# Side-chain replacements in a nanobody against an FeS cluster biogenesis protein

The target is an FeS cluster biogenesis domain-containing protein from Candidatus Lambdaproteobacteria, possibly just one domain of it. Its binding site spans a helix, the following loop and several strands. The binder is a 119-residue nanobody, numbered sequentially rather than by an antibody scheme.

Target sequence: MFVITQRAAEQFLAALQEMPEEGLALRIFARRAEKGMAYNMGFDKAQAGDLEYQISGINVVVDPETDHNVTDMMIDFGQLDGAEQFIFANPQDQDPETCGSTAGSSSCGSGCTCG

Starting binder: QVQLQESGGGLVQAGGSLRLSCAASGTTVGLFDWGWYRQAPGKQREWVAGIDMSGSTDYADFVKGRFTISRDNAKNTVFLQMNSLKPEDTAVYYCNRYLLRNRRPTGPWGKGTQVTVSS

Predicted complex (target, then binder):
Amino acid sequence: MFVITQRAAEQFLAALQEMPEEGLALRIFARRAEKGMAYNMGFDKAQAGDLEYQISGINVVVDPETDHNVTDMMIDFGQLDGAEQFIFANPQDQDPETCGSTAGSSSCGSGCTCG
Amino acid sequence: QVQLQESGGGLVQAGGSLRLSCAASGTTVGLFDWGWYRQAPGKQREWVAGIDMSGSTDYADFVKGRFTISRDNAKNTVFLQMNSLKPEDTAVYYCNRYLLRNRRPTGPWGKGTQVTVSS
Repeated sequence: MFVITQRAAEQFLAALQEMPEEGLALRIFARRAEKGMAYNMGFDKAQAGDLEYQISGINVVVDPETDHNVTDMMIDFGQLDGAEQFIFANPQDQDPETCGSTAGSSSCGSGCTCG
Repeated sequence: QVQLQESGGGLVQAGGSLRLSCAASGTTVGLFDWGWYRQAPGKQREWVAGIDMSGSTDYADFVKGRFTISRDNAKNTVFLQMNSLKPEDTAVYYCNRYLLRNRRPTGPWGKGTQVTVSS
């Protein structure tokens, strides 16, 4: 299970209201890469084989691999590089410089706290 | 109303570069997946490059290594840097937002911007 902050959920809900189709979910892919975790995110319809969650009022779909990779992740929305955008904070995709960003492990290590 | 205005096209010699812009209004660029599409005379419109809500990019094989998609959420604009242009890149280029799985465009089309690459 991962977290979507209220700020991010409000943006996802506003974006969904702009879409001409109803019943869309937020699709997330998270795969391990050479430099931590690589993400893809966008709207899509649920498919057979998806793991489905409702998080902060958002229908979320992930495949089984992503489900493991996003455990305890947080999606926020805020200022980054001079503009508002989505921010992924994933304990498994930790940046060595900060806790609560990205990490390449599913357990706590290197002094960061896992939730 | 979503409105999309593509610009930055023109006539360029093979090997040259262009930077396309897609200014959006009535929608927020950072909240959707965005792509560039192109349509040559007598051909169907085809996806060229995409940038998703997470900021990840992807490219059609015929442009990999030559084109770079980016966005500026503060300016509500999507860009396509096109380098090492070839005559076969000649087309009208369009931007649109899309659904993640199949890159199907979900918004209205703009007028596009013509890119012509001379040999």

All structures and binding effects here are computed predictions, not experimental measurements. Each candidate carries replacements in the binder and is compared with the baseline, the best design so far.

## D52→H + S54→L

In CDR2, D52 hydrogen-bonds to target N40 and the M41 backbone. S54 bonds to the target Y39 backbone and rests against Y39 and F88. What consequence do these replacements have for binding?

Prediction: Binding becomes weaker, so the baseline stays.

H52 still touches target N40 and L54 spreads over Y39 through M41, but neither keeps its hydrogen bonds. Binder S56 also loses its bond to target Y39. The added bulk probably cannot repay these polar losses.

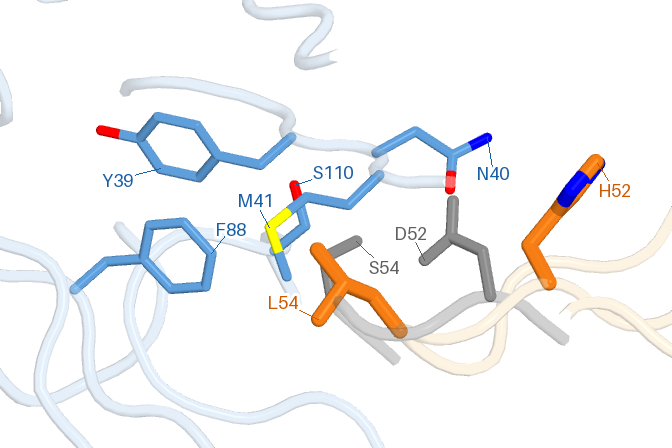
D52→H + S54→L near target Y39, N40, M41 and F88, with old side chains gray, new ones orange and target residues blue. These views use one predicted model apiece and draw its polar contacts as dashes; a bond that most other predictions lack is treated as absent in the text.

## R97→Y

R97 in CDR3 forms a salt bridge with target E18 and bonds to its backbone. Is tyrosine expected to enhance or reduce affinity?

Prediction: Affinity falls sharply, and the candidate is dropped.

Y97 only grazes target M19, and both links to E18 disappear. A rigid, neutral ring seems a poor substitute for a flexible cation beside this acidic residue.

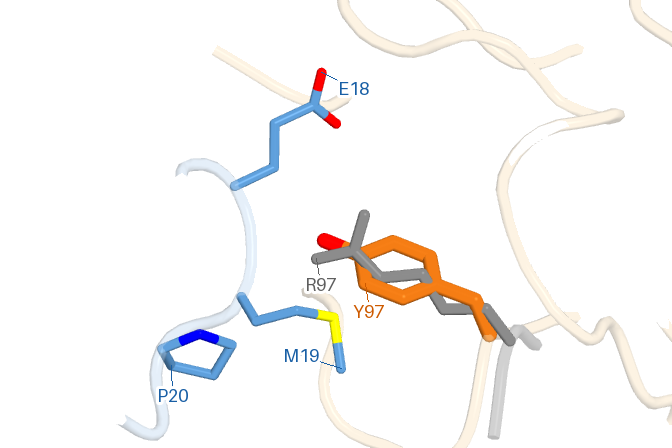
R97→Y beside target E18, M19 and P20.

## G30→S + L99→R

G30 in CDR1 lies just within reach of target F86, while L99 in CDR3 nestles against target L24 and F43. Would this candidate bind better or worse than the baseline?

Prediction: Worse, so neither replacement is kept.

S30 makes only glancing contacts. R99 gains a salt bridge with target E21 but leaves F43, and binder L100 loses its backbone bond to that residue. Lost packing may outweigh the new charge pair.

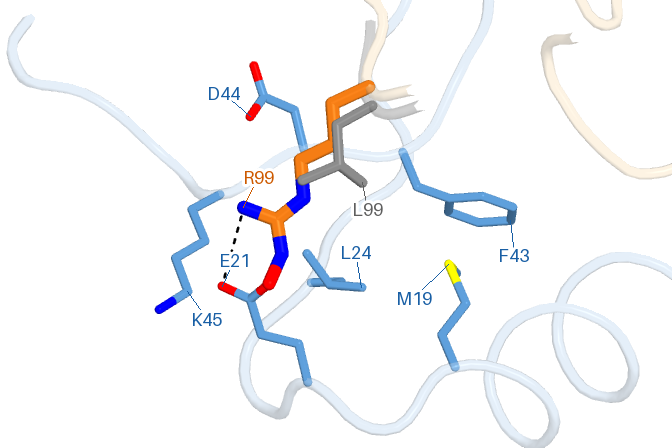
L99→R among target E21, L24, F43 and D44.

## D52→I + R97→D

D52 bonds to target N40 and M41, and R97 pairs with target E18. How does replacing both affect binding?

Prediction: Binding becomes much weaker, and the baseline stands.

No reliable bound arrangement emerges, so contacts cannot be assigned. Isoleucine cannot make aspartate's side-chain hydrogen bonds, and D97 could repel target E18; either might contribute.

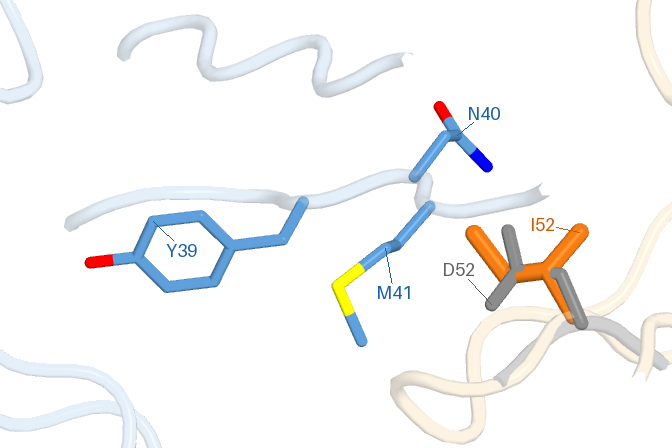
D52→I, laid onto the earlier design's pose, near target Y39, N40 and M41.

## L99→R

L99 covers the hydrophobic target residues L24 and F43. Is arginine alone expected to raise or lower affinity?

Prediction: It lowers affinity and is not kept.

R99 again reaches target E21 and abandons F43, while binder D52, R97 and L100 each lose a bond to the target backbone. This replacement suffices for a setback, probably because the patch suits a compact hydrophobic side chain.

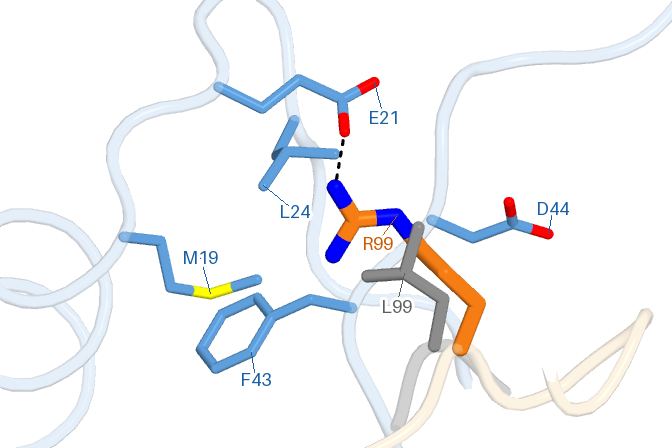
L99→R beside target M19, E21, L24 and F43.

## S54→L + L100→R

S54 bonds to target Y39. L100 in CDR3 lies against target R27, F29, M41 and G42, pairing its backbone with F43. Would this variant bind better or worse?

Prediction: Far worse, leaving the baseline unchanged.

R100 adds hydrogen bonds to target N40 and M41 but leaves R27 and F29. L54 broadens its packing, yet both binder bonds to the target Y39 backbone vanish. New polar contacts apparently fail to compensate, though the cost cannot be divided between the replacements.

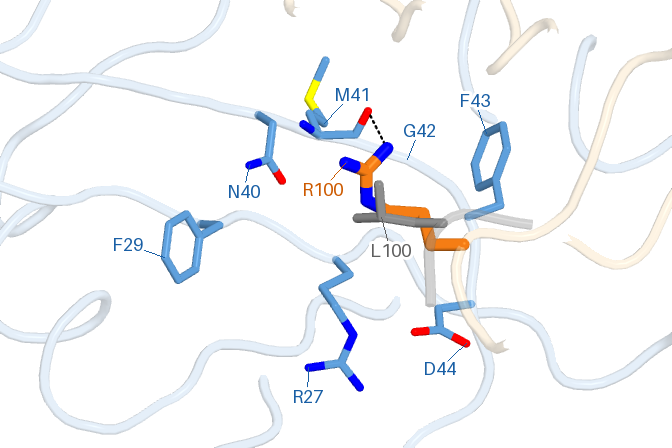
L100→R near target R27, F29, N40, M41 and F43.

## L31→V

L31 in CDR1 touches target Q11, A15, F77 and F86. What does shortening it do to binding?

Prediction: Binding is essentially unchanged, so leucine stays.

V31 gives up the target's helical residues Q11 and A15 but holds both phenylalanines. Those aromatic contacts may be the ones that matter here.

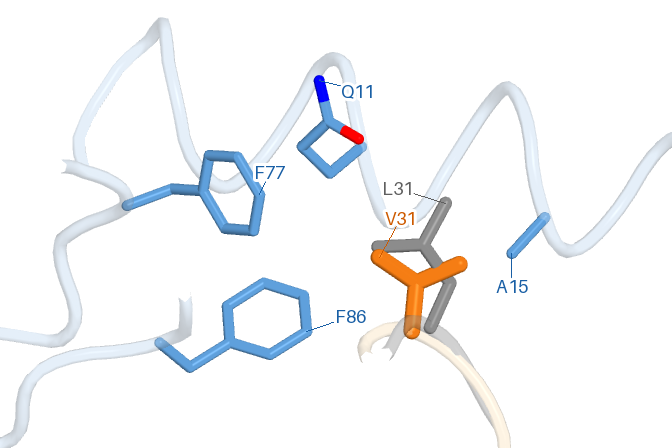
L31→V among target Q11, A15, F77 and F86.

## T28→W + S54→F

T28 in CDR1 skims target E18, and S54 sits against target Y39 and F88. Are two aromatic replacements expected to enhance or reduce affinity?

Prediction: They reduce it greatly and are discarded.

W28 merely brushes target Q11 and E84. F54 loses serine's hydrogen bond but packs widely, reaching target I28 and M73. Binder N73 and R97 lose bonds to the target backbone. The contacts do not reveal which replacement costs more.

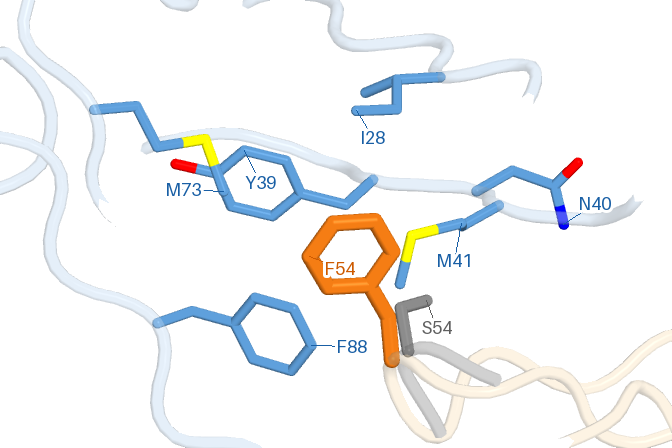
S54→F near target I28, Y39, M41, M73 and F88.

## T27→H

T27 in CDR1 hydrogen-bonds to target E18. Would histidine bind better or worse?

Prediction: About the same, so threonine remains.

H27 preserves the bond, suggesting that either donor serves. Binder R97 loses both links to target E18 without an overall penalty, so those links alone may not explain the R97→Y result.

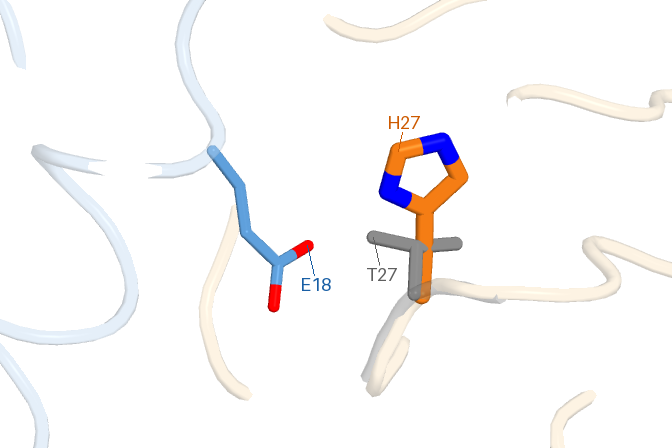
T27→H beside target E18.

## D52→Y + L100→W

D52 bonds to target N40 and M41, while L100 fits between target F29 and the strand carrying M41. What consequence does enlarging both have for binding?

Prediction: Binding becomes much weaker, and neither is retained.

W100 keeps leucine's contacts and adds target N40 and D44. Y52 loses aspartate's hydrogen bonds, although binder S56 picks up one to target N40. The lost bonds or crowding could be responsible.

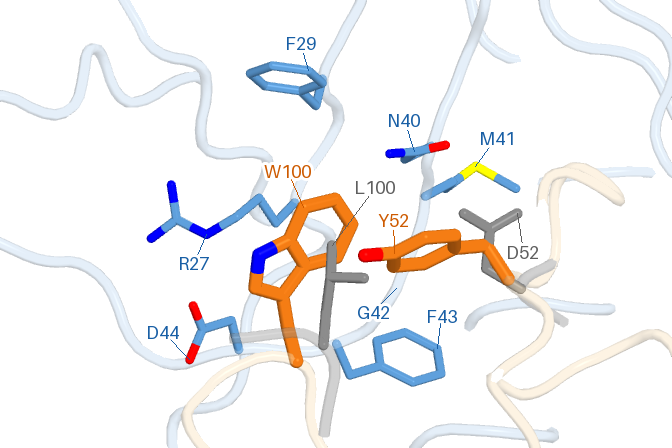
D52→Y + L100→W near target R27, F29, N40, M41 and D44.

## S54→D + L99→G

S54 contacts target Y39 and F88, and L99 contacts target L24 and F43. Is this pair expected to help or harm affinity?

Prediction: It harms affinity severely, and the baseline holds.

The complex cannot be modelled with confidence. Plausibly, aspartate puts a charge against aromatic surface, while glycine removes packing and loosens CDR3.

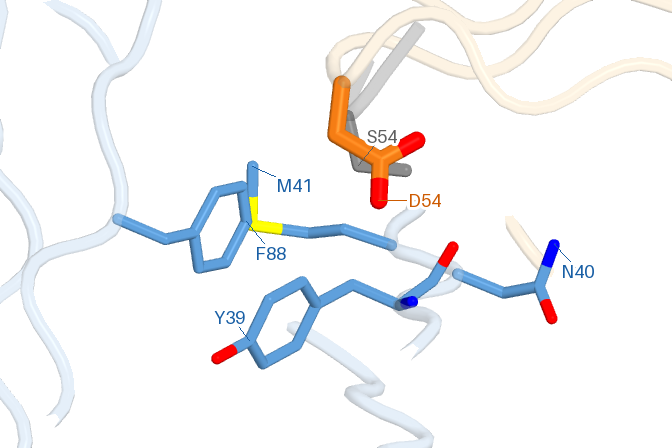
S54→D, laid onto the earlier design's pose, near target Y39, N40, M41 and F88.

## D33→N + L99→R

D33 in CDR1 lightly touches target M41 and G42, and L99 rests on target L24 and F43. Would this candidate bind better or worse?

Prediction: Far worse, so it is set aside.

N33 gains a bond to the target M41 backbone. R99 pairs with target E21 but loses both hydrophobic partners. The setback exceeds that of L99→R alone, suggesting that D33→N adds a cost despite its new bond.

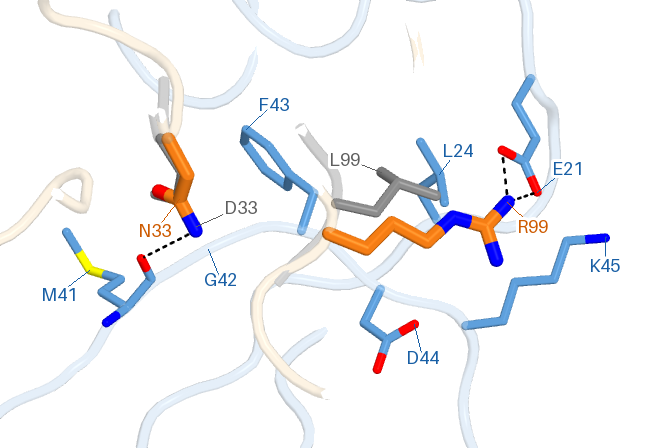
D33→N + L99→R near target E21, L24, M41, G42 and F43.

## T28→R + L99→I

T28 has only a faint contact with target E18, while L99 lies on target L24 and F43. How do these replacements affect binding?

Prediction: Binding becomes stronger, and both enter the baseline.

R28 hydrogen-bonds to target Q11, and I99 preserves leucine's hydrophobic partners. Adding a polar link while keeping the packing may explain the gain, but neither replacement is tested alone.

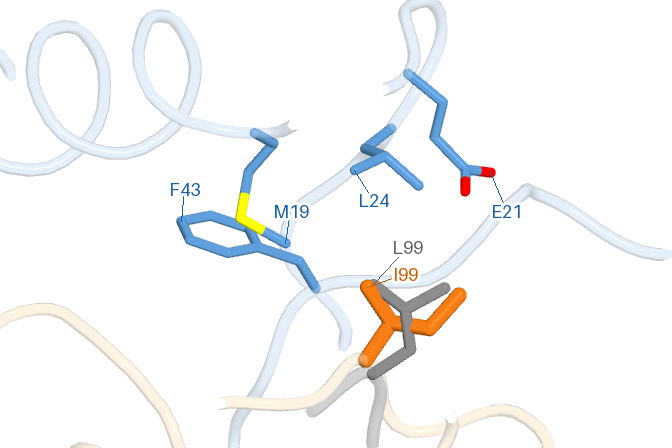
L99→I among target M19, E21, L24 and F43.

## G30→V

G30, lacking a side chain, scarcely meets target F86. Is valine expected to enhance or reduce affinity?

Prediction: It enhances affinity and is carried forward.

V30 settles against target F77 and Q85 without disturbing other contacts. A small hydrophobic group probably fills space that glycine leaves empty.

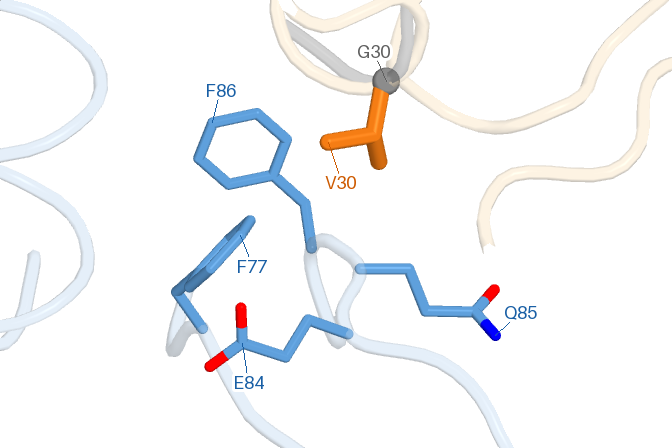
G30→V near target F77, E84, Q85 and F86.

## V30→F

V30 now touches target F77 and Q85. Would phenylalanine bind better or worse?

Prediction: Worse, so valine stays.

F30 contacts target F77 and F86, but binder L31 loses the former and binder M53 the latter. The ring appears to displace its neighbours, implying a size limit.

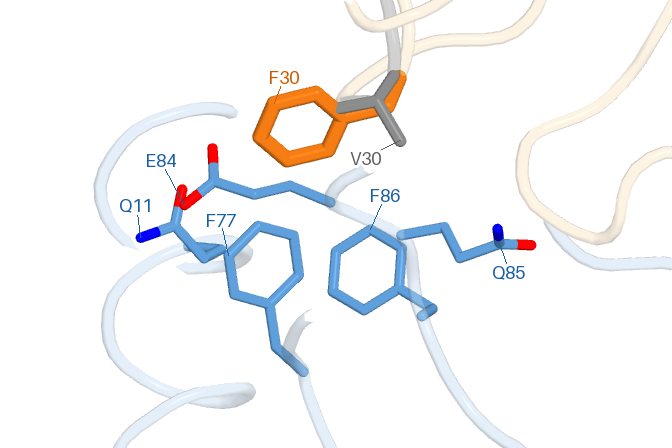
V30→F near target F77, Q85 and F86.

## D33→Y + R104→W

D33 sits at the fringe of target M41 and G42. In this baseline, R104 in CDR3 forms a salt bridge with target E21. What do these replacements do to binding?

Prediction: Binding becomes much weaker, and both are dropped.

Y33 presses against target G42, while binder L100 loses target G42 and R27. W104 hardly reaches target E21. Crowding and the missing salt bridge are both plausible causes.

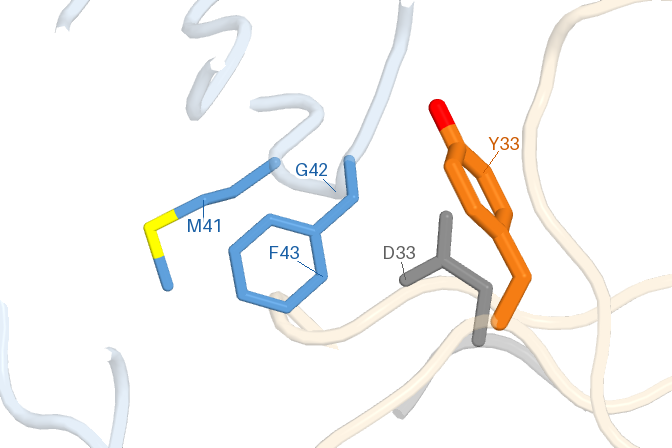
D33→Y beside target M41, G42 and F43.

## S54→F + R101→V

S54 bonds to target Y39, while R101 in CDR3 now only skirts target D44, K45 and Q47. Is this pair expected to raise or lower affinity?

Prediction: Neither, so the baseline is kept.

F54 again trades a hydrogen bond for broad packing, and V101 stays peripheral. Phenylalanine can thus be accommodated, which casts suspicion on T28→W in the earlier pair, although the baselines differ.

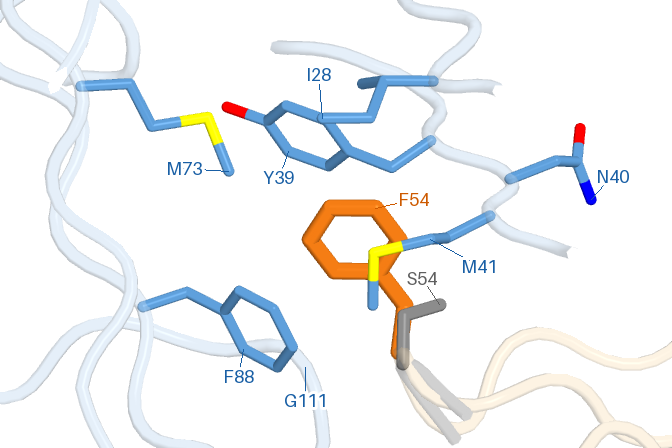
S54→F among target I28, Y39, N40, M41, M73 and F88.

## S54→A + T106→V

S54 bonds to the target Y39 backbone, and T106 in CDR3 touches target M19 and P20. Would this variant bind better or worse?

Prediction: Better, and both replacements join the baseline.

A54 touches target Y39, N40 and F88 without the hydrogen bond, while V106 retains target P20. Both shed a hydroxyl beside largely nonpolar surface, which may make burial easier. Their separate contributions are unknown.

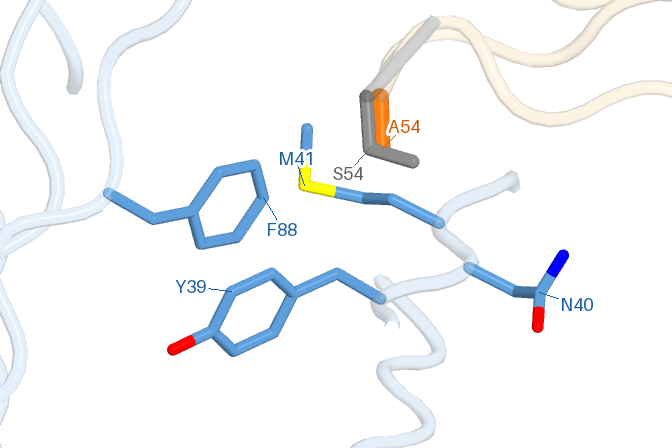
S54→A near target Y39, N40, M41 and F88.

## R97→T + R104→L

R97 and R104 form salt bridges with target E18 and E21, respectively. What consequence does removing both charges have for binding?

Prediction: Binding becomes weaker, so both arginines stay.

Neither T97 nor L104 holds a lasting contact with the target. Losing positive charge beside this acidic stretch is the likely cause.

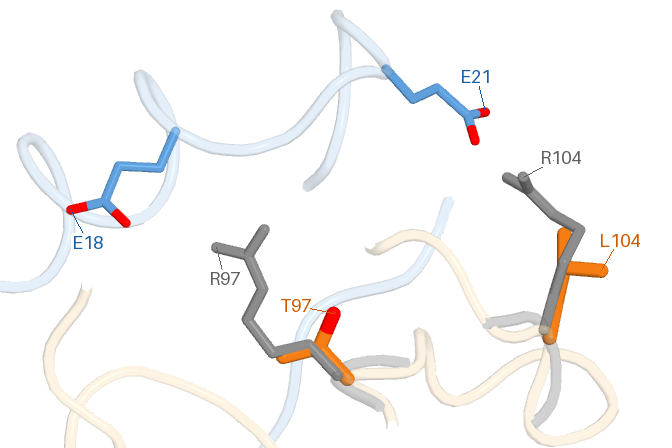
R97→T + R104→L near target E18 and E21.

## The resulting design

The best design carries T28→R + G30→V + S54→A + L99→I + T106→V. It is predicted to bind far better than the starting nanobody, with a confidently modelled interface in which binder R28 also forms a salt bridge with target E84.

Final binder: QVQLQESGGGLVQAGGSLRLSCAASGTRVVLFDWGWYRQAPGKQREWVAGIDMAGSTDYADFVKGRFTISRDNAKNTVFLQMNSLKPEDTAVYYCNRYILRNRRPVGPWGKGTQVTVSS

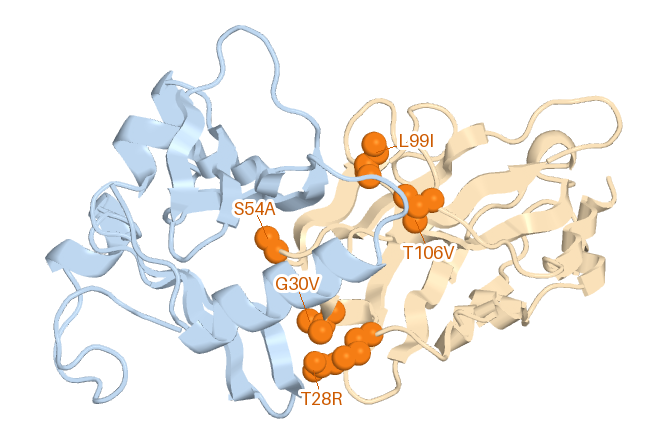
The final complex, with the target pale blue, the binder pale orange and side chains that differ from the start as orange spheres.

## What this target wants from a binder

The predictions favor modest hydrophobic side chains against the target's nonpolar surface: valine at binder position 30 and leucine or valine at 31 near target F77, leucine or isoleucine at 99, and leucine at 100, whose backbone pairs with target F43. Binder F32 and M53, never replaced, also pack extensively. Alanine at 54 and valine at 106 are favored as a pair.

Around this packing, the predictions favor binder D52 bonding to target N40 and M41, a hydrogen-bond donor at 27 for target E18, and arginines at 28, 97 and 104 facing target E84, E18 and E21. Support for positions 28, 52, 100 and 104 comes only from combined replacements.

They argue against arginine at 99, aromatic rings at 30 or 97, and, less certainly, replacing binder D33, D52 or L100. Extra contacts tend not to improve predicted binding when they displace existing ones.